Scientist: The target is a Rop-like protein from Hyphomicrobiales.

Target sequence: MSDFDEMQKKVRKLNSRAGNAKMELHDLAEDLPVNWGEIVAVAEKTYKVFAELDAAKKELAAMEAGA

Starting minibinder: SARKEARYAPMFKKLDAQLDMMKIAYEKVKASKGLGIHKKMVSETEHDMEILIEDYEVLLSRTKSPALKAKIKADIKELKALLAKVKKQ

Predicted structure:
């Protein structure tokens, strides 16, 4: 399995996790003002997964350009 | 709420369609035995099944309907059994 193949697998997994984080953020927004105390924690979790996805996509793009 | 449940219905349909695709993927993995691409197909199918299990588990944790929970649990069980078969390839 190549480094490129492993990065593609990582991007697919992170894309799925980002969708799940988006669903959680959406649910919290619909609950407001109930559960307002969760805003910072949910936002930090969402940011982390999208930052990881963005970094993985950039690395995959760099592999494609440098091949 | 009813609005959340309405948003989950498309996700539920999506995961069900992906489960059907995993059954097809397993048949393709079996058919690839002895070909140069077999190991790659096994690895990719395992990975996709593991992602799908995780997605089902997230949906299960957010679903309140007992009937939908039961269906999701059954789908997870079926998918785990299918993953075990792929791992033996």
């Amino acid at each position: 399995m190549s480094d490129f193949d492993e990065m593609q697998k990582k991007v697919r997994k992170l894309n799925s996790r980002a969708g799940n984080a988006k669903m959680e953020l959406h649910d919290l927004a619909e609950d407001l003002p109930v559960n307002w105390g969760e805003i910072v924690a949910v936002a930090e979790k969402t940011y982390k997964v999208f930052a990881e996805l963005d970094a993985a996509k950039k690395e995959l793009a760099a592999m494609e350009a440098g091949a | 709420s009813a609005r959340k449940e309405a948003r989950y219905a498309p996700m539920f349909k999506k995961l069900d369609a992906q489960l059907d695709m995993m059954k097809i993927a397993y048949e393709k993995v079996k058919a690839s035995k002895g070909l140069g691409i077999h190991k790659k197909m096994v690895s990719e199918t395992e990975h996709d099944m593991e992602i799908l299990i995780e997605d089902y588990e997230v949906l299960l944790s957010r679903t309140k309907s007992p009937a939908l929970k039961a269906k999701i649990k059954a789908d997870i069980k079926e998918l785990k059994a299918l993953l075990a078969k792929v791992k033996k390839q």

Colleague: Every structure and outcome here comes from a prediction model and its interface score, with nothing measured in a lab.

Scientist: The first variant of the binder is Y8H+R62K. Y8 touches target M23 and hydrogen-bonds to D27, while R62 lies against target M23 and E24 and forms a salt bridge with D27. What happens?

Colleague: It scores far below the start, which remains the template for further edits. The binder cannot be placed reliably. Both shorter side chains may struggle to reach target D27, but their effects cannot be separated.

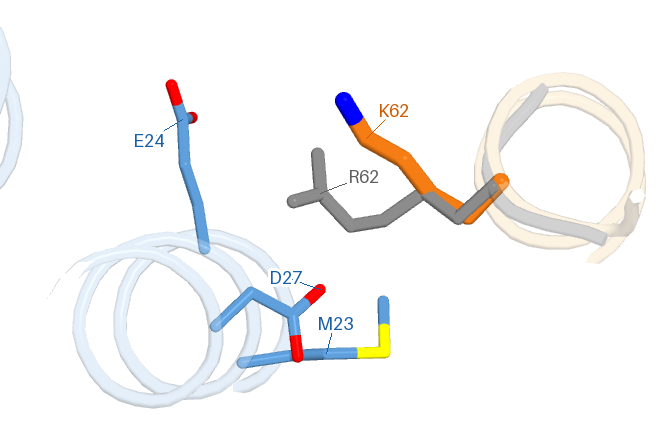
R62K is laid onto the earlier design's pose, with the old side chain gray, the new one orange, and target M23, E24 and D27 blue. Only one of the repeated predictions is pictured each time, with dashes for its possible hydrogen bonds; a bond that most other predictions lack is treated as absent in the text.

Scientist: What about H47F, in helix 2? The histidine touches target K9 and K13 and hydrogen-bonds to the K9 backbone.

Colleague: That is expected to help, and it becomes the template. F47 keeps the K9 contact without the hydrogen bond. Elsewhere, binder M11 meets target M23, and binder R7 loses its hydrogen bond to target H26. A nonpolar ring may suit the hydrocarbon stem of the lysine.

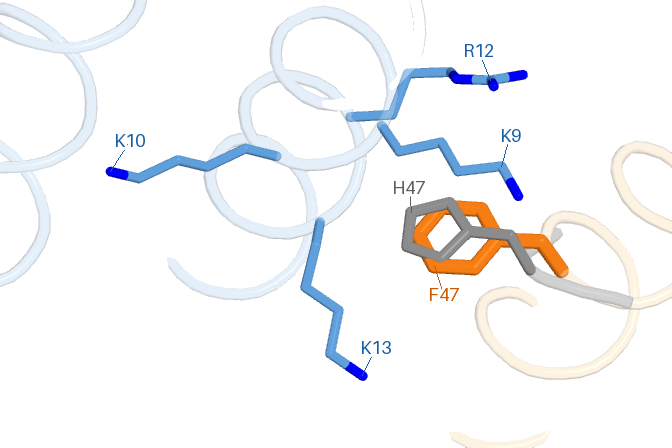
H47F is shown with target K9, K10, R12 and K13.

Scientist: Further along that helix, V58 rests against target N20. How does V58T do?

Colleague: It ranks far worse, with no dependable binding position. Threonine is about valine's size but replaces a methyl with a hydroxyl, so this spot probably prefers a nonpolar surface.

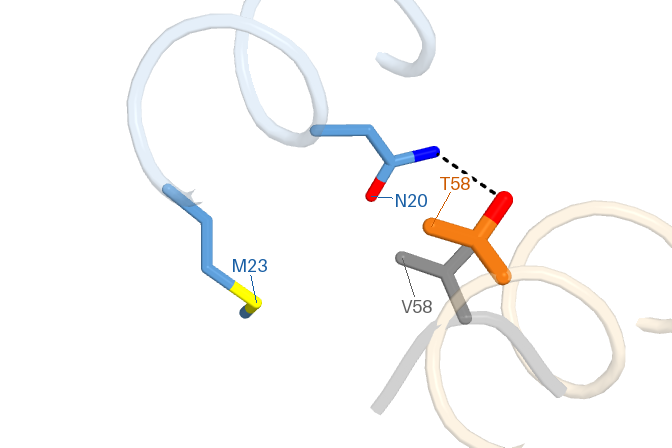
V58T is shown with target N20 and M23.

Scientist: And D48E, where the aspartate forms a salt bridge with target R12?

Colleague: It is predicted to be very harmful. The bridge survives, while binder R62 gains one to target E24 and loses its packing against D27. These contacts don't explain so large a drop.

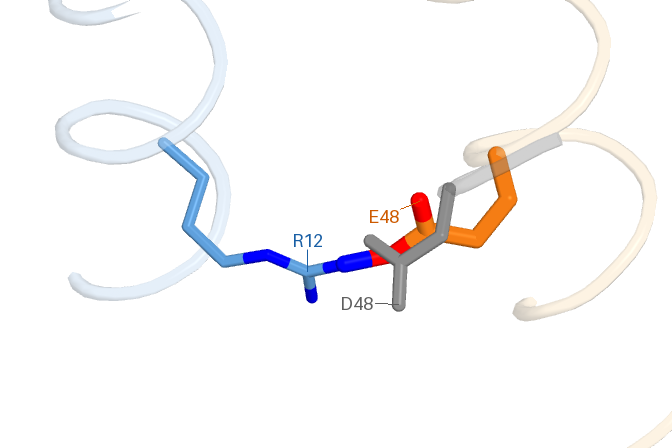
D48E appears beside target R12.

Scientist: In helix 1, K4 touches target D27 and E30, with a backbone hydrogen bond to E30 and a salt bridge to D31. What does K4I do?

Colleague: It is expected to hurt badly, and the binder's placement becomes uncertain. Isoleucine has no positive charge, which this acidic patch likely needs.

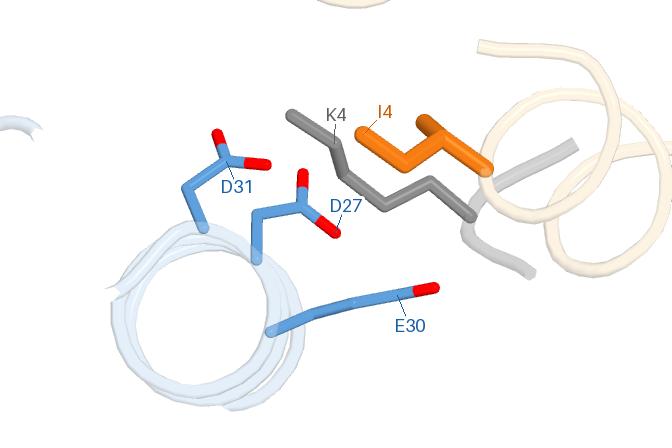
K4I is shown with target D27, E30 and D31.

Scientist: Next is K4E+F47Y, changing that same lysine and the ring against target K9.

Colleague: The pair is inferior by the score. E4 has no lasting target contact, while Y47 touches K9 and hydrogen-bonds to its backbone. Among other shifts, binder R7 moves a salt bridge from target E30 to D31. Charge repulsion at E4 is a plausible cause, though the tyrosine may contribute.

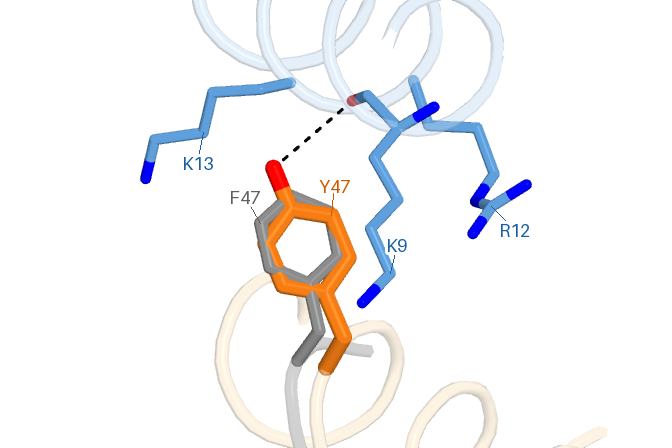
F47Y appears with target K9, R12 and K13.

Scientist: How about R62H alone? The arginine spans target M23, E24 and D27, pairing with the charge of D27.

Colleague: It scores far below the template. H62 only grazes E24 and D27, and binder E54 loses a salt bridge to target K13. Histidine, shorter and mostly neutral, probably lacks the reach and charge for this position.

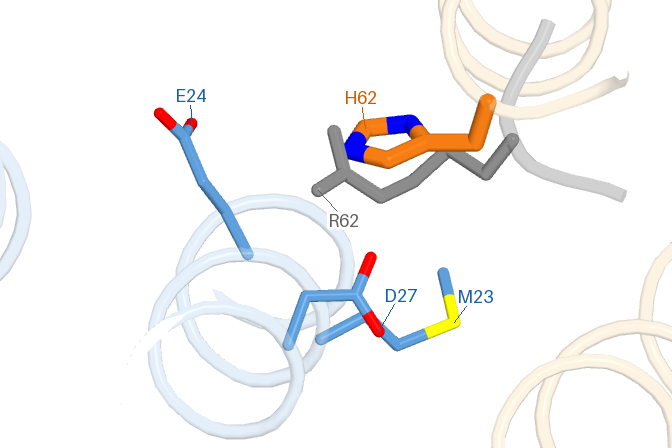
R62H is shown with target M23, E24 and D27.

Scientist: And Y8F? The tyrosine lies against target M23 and D27 and hydrogen-bonds to the latter.

Colleague: That ranks far worse, and no reliable arrangement of the complex emerges. Only the hydroxyl is removed, which suggests that its bond to D27 matters greatly.

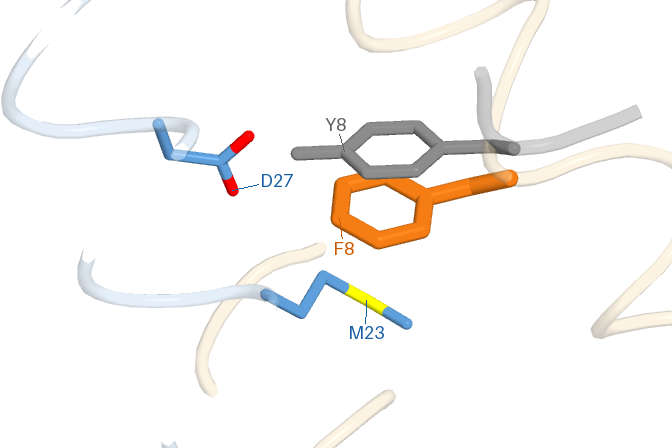
Y8F appears beside target M23 and D27.

Scientist: K4R+M11F changes the lysine at the target's acidic patch and the methionine touching target M23. How does it fare?

Colleague: Together they are expected to hurt. R4 forms salt bridges with target D27, E30 and D31, and F11 still touches M23, while binder I51 loses contact with target R12. The contacts offer no clear explanation, and neither edit is isolated.

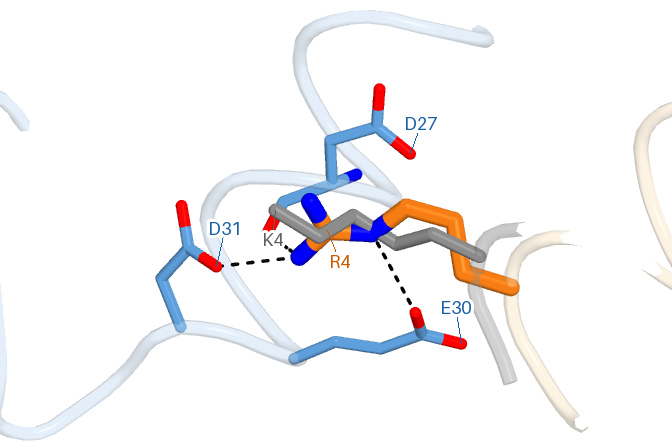
K4R is shown with target D27, E30 and D31.

Scientist: Then E50D+V58F, both in helix 2. E50 has no stable target contact, and V58 touches target N20.

Colleague: This variant is superior by the score and becomes the template. D50 stays out of the interface, while F58 reaches both target N20 and M23. Binder F47 and E54 gain packing against target K13 and R17 respectively, though some contacts go, including binder M11's with M23. The larger nonpolar side chain may fill the space better, but E50D could share the credit.

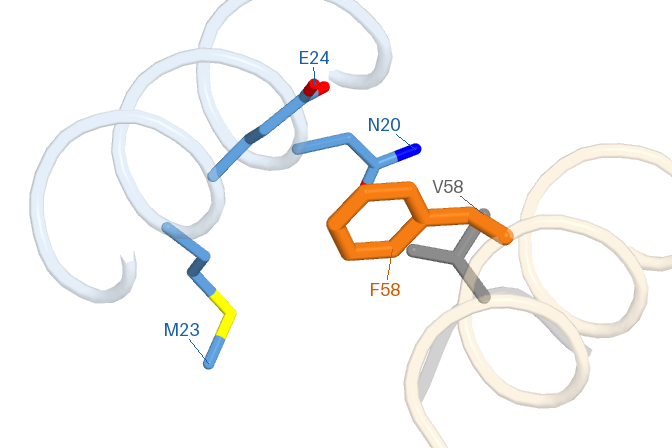
V58F appears with target N20, M23 and E24.

Scientist: What of K4E+D55S? K4 now touches target D27 and bridges to D31, and D55 hydrogen-bonds to target S16 and N20.

Colleague: It ranks worse. E4 again makes no steady contact, and S55 keeps only the bond to S16. Both variants containing K4E fall behind, which fits repulsion from the acidic patch without proving it.

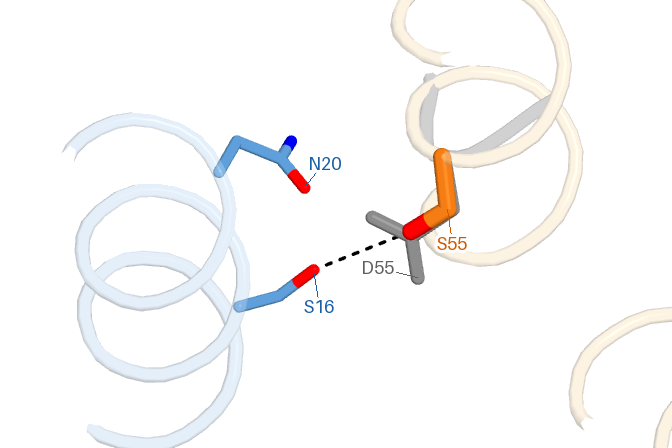
D55S is shown with target S16 and N20.

Scientist: F47L+F58D replaces two rings, the first against target K9, R12 and K13, the second against target N20 and M23. What is predicted?

Colleague: The combination is far inferior by the score. L47 keeps the same partners, but D58 loses M23, and binder E54 and R62 lose packing against target R17 and D27. Given V58T, I suspect the polar residue at 58, although leucine may also carry a cost.

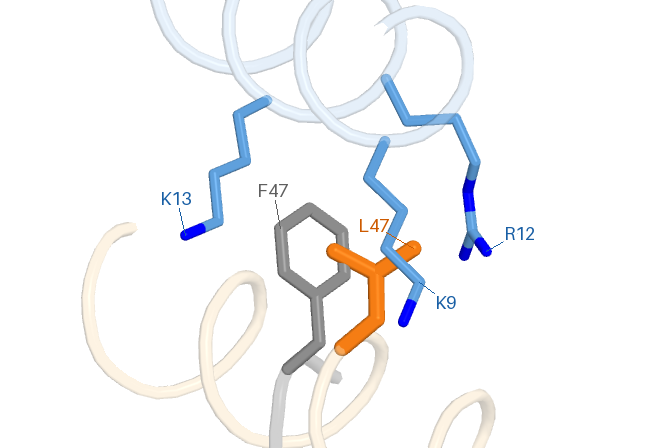
F47L appears with target K9, R12 and K13.

Scientist: Back in helix 1, R7 touches target H26 and forms salt bridges with D27 and E30. What about R7I?

Colleague: It is predicted to be harmless, with about the same score, so the template stays. I7 lies against target M23, H26, D27 and E30, and binder K4 gains a bridge to D27. Those contacts may offset the lost charge pairs.

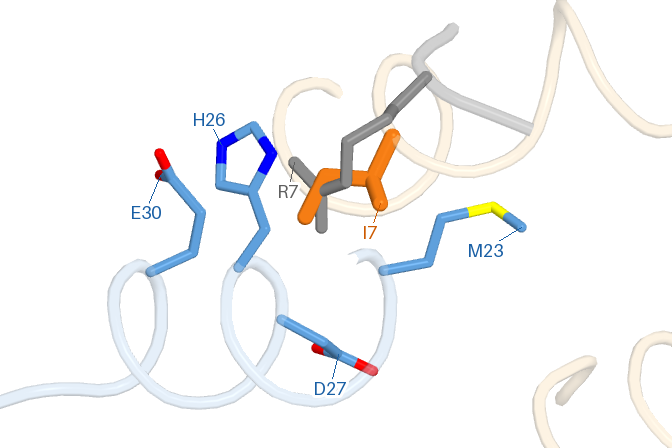
R7I is shown with target M23, H26, D27 and E30.

Scientist: And R3K+D55Y? R3 has a salt bridge to target E30, and D55 has its hydrogen bonds to target S16 and N20.

Colleague: It ranks about level and is not carried forward. K3 only brushes E30, Y55 hardly reaches N20, and binder M11 regains target M23. The original polar contacts seem dispensable, unless the changes compensate for each other.

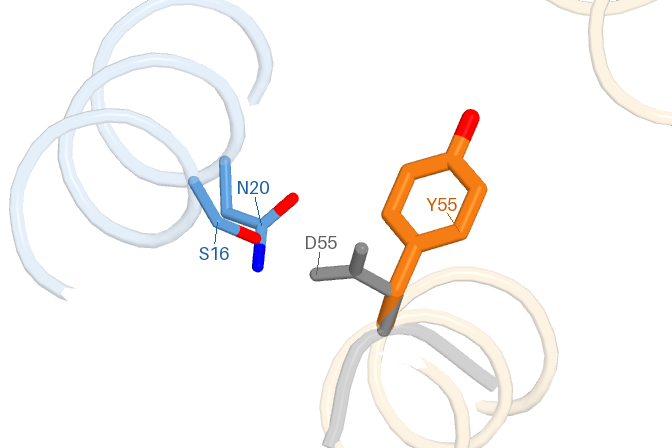
D55Y appears beside target S16 and N20.

Scientist: Next is K4R+D55N, changing the lysine at target D27 and D31 and the aspartate at target S16 and N20.

Colleague: This scores above the template and replaces it. R4 keeps the D31 bridge and adds both a salt bridge to D27 and a hydrogen bond to its backbone. N55 preserves the bonds to S16 and N20. Arginine's broad charged tip may suit the clustered acids, while asparagine sheds a charge and keeps its partners. Since K4R ranks worse when paired with M11F, it cannot simply take the credit.

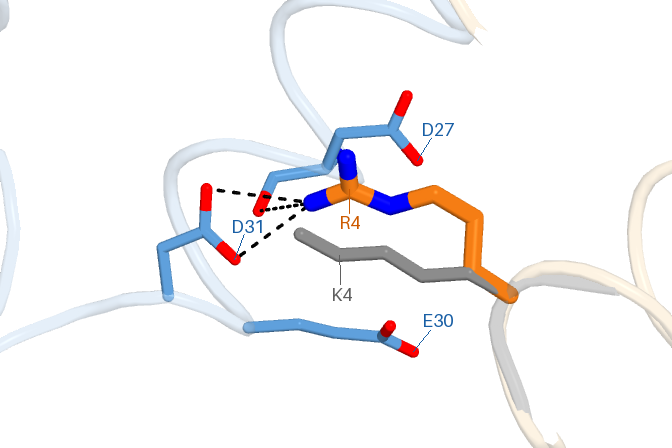
K4R appears with target D27, E30 and D31.

Scientist: In helix 2, S43 hydrogen-bonds to target K9. Does S43T change anything?

Colleague: The score is essentially unchanged, and the template keeps serine. T43 makes only glancing contact with K9, while binder K40 gains a salt bridge to target D5. The serine's bond may be minor, or the bridge may make up for it.

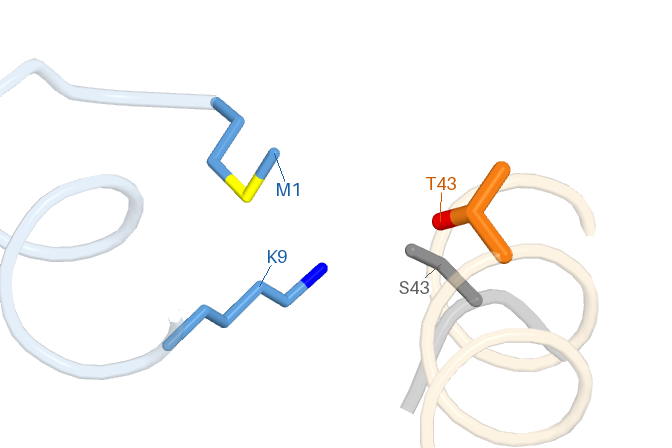
S43T is shown with target M1 and K9.

Scientist: What about R3A+F47M? R3 rests against target E30, and F47 against target K9, R12 and K13.

Colleague: That is predicted to be harmful. A3 has no persistent contact, and M47 retains only K9. Losing the ring's broad surface is a plausible reason, though trimming R3 may matter too.

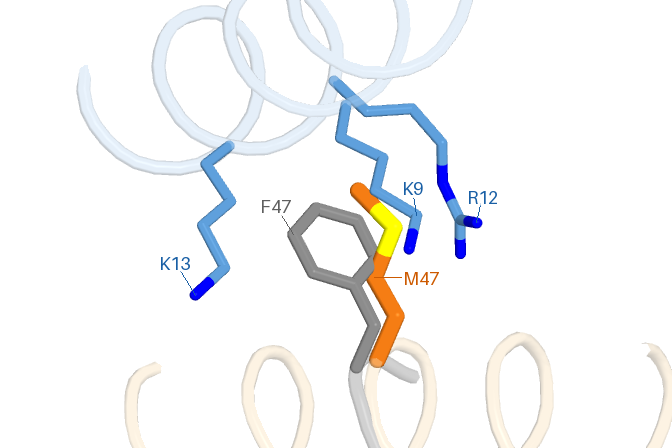
F47M appears with target K9, R12 and K13.

Scientist: Which design comes out best overall?

Colleague: The template carrying K4R+H47F+E50D+D55N+V58F. It ranks far better than the start, and its interface is predicted with confidence.

Final sequence: SARREARYAPMFKKLDAQLDMMKIAYEKVKASKGLGIHKKMVSETEFDMDILIENYEFLLSRTKSPALKAKIKADIKELKALLAKVKKQ

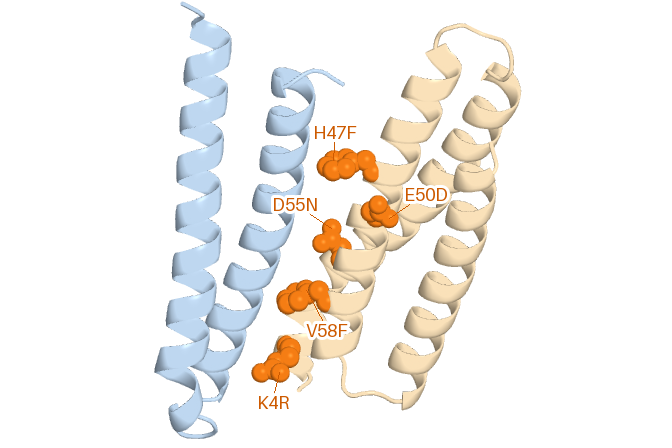
The whole final complex shows the target in pale blue and the binder in pale orange, with side chains that differ from the start as orange spheres.

Scientist: So what does this target want from a binder?

Colleague: The predictions favor long, positive side chains at binder positions 4 and 62, facing the acids around target D27, and a tyrosine at 8 whose hydroxyl bonds to that same residue. They favor phenylalanine at binder 47, against the stems of target K9, R12 and K13, and a nonpolar residue at 58, where phenylalanine covers target N20 and M23. Binder 48 does better as aspartate than glutamate opposite target R12. Asparagine at binder 55 suits target S16 and N20, though that position, like 3, 7 and 43, appears to tolerate some change.

They argue against a nonpolar or acidic residue at binder 4, a polar one at 58, a shorter one at 62, and removing the hydroxyl at 8. Even conservative-looking edits need care, since Y8F, D48E and V58T each carry a large predicted cost.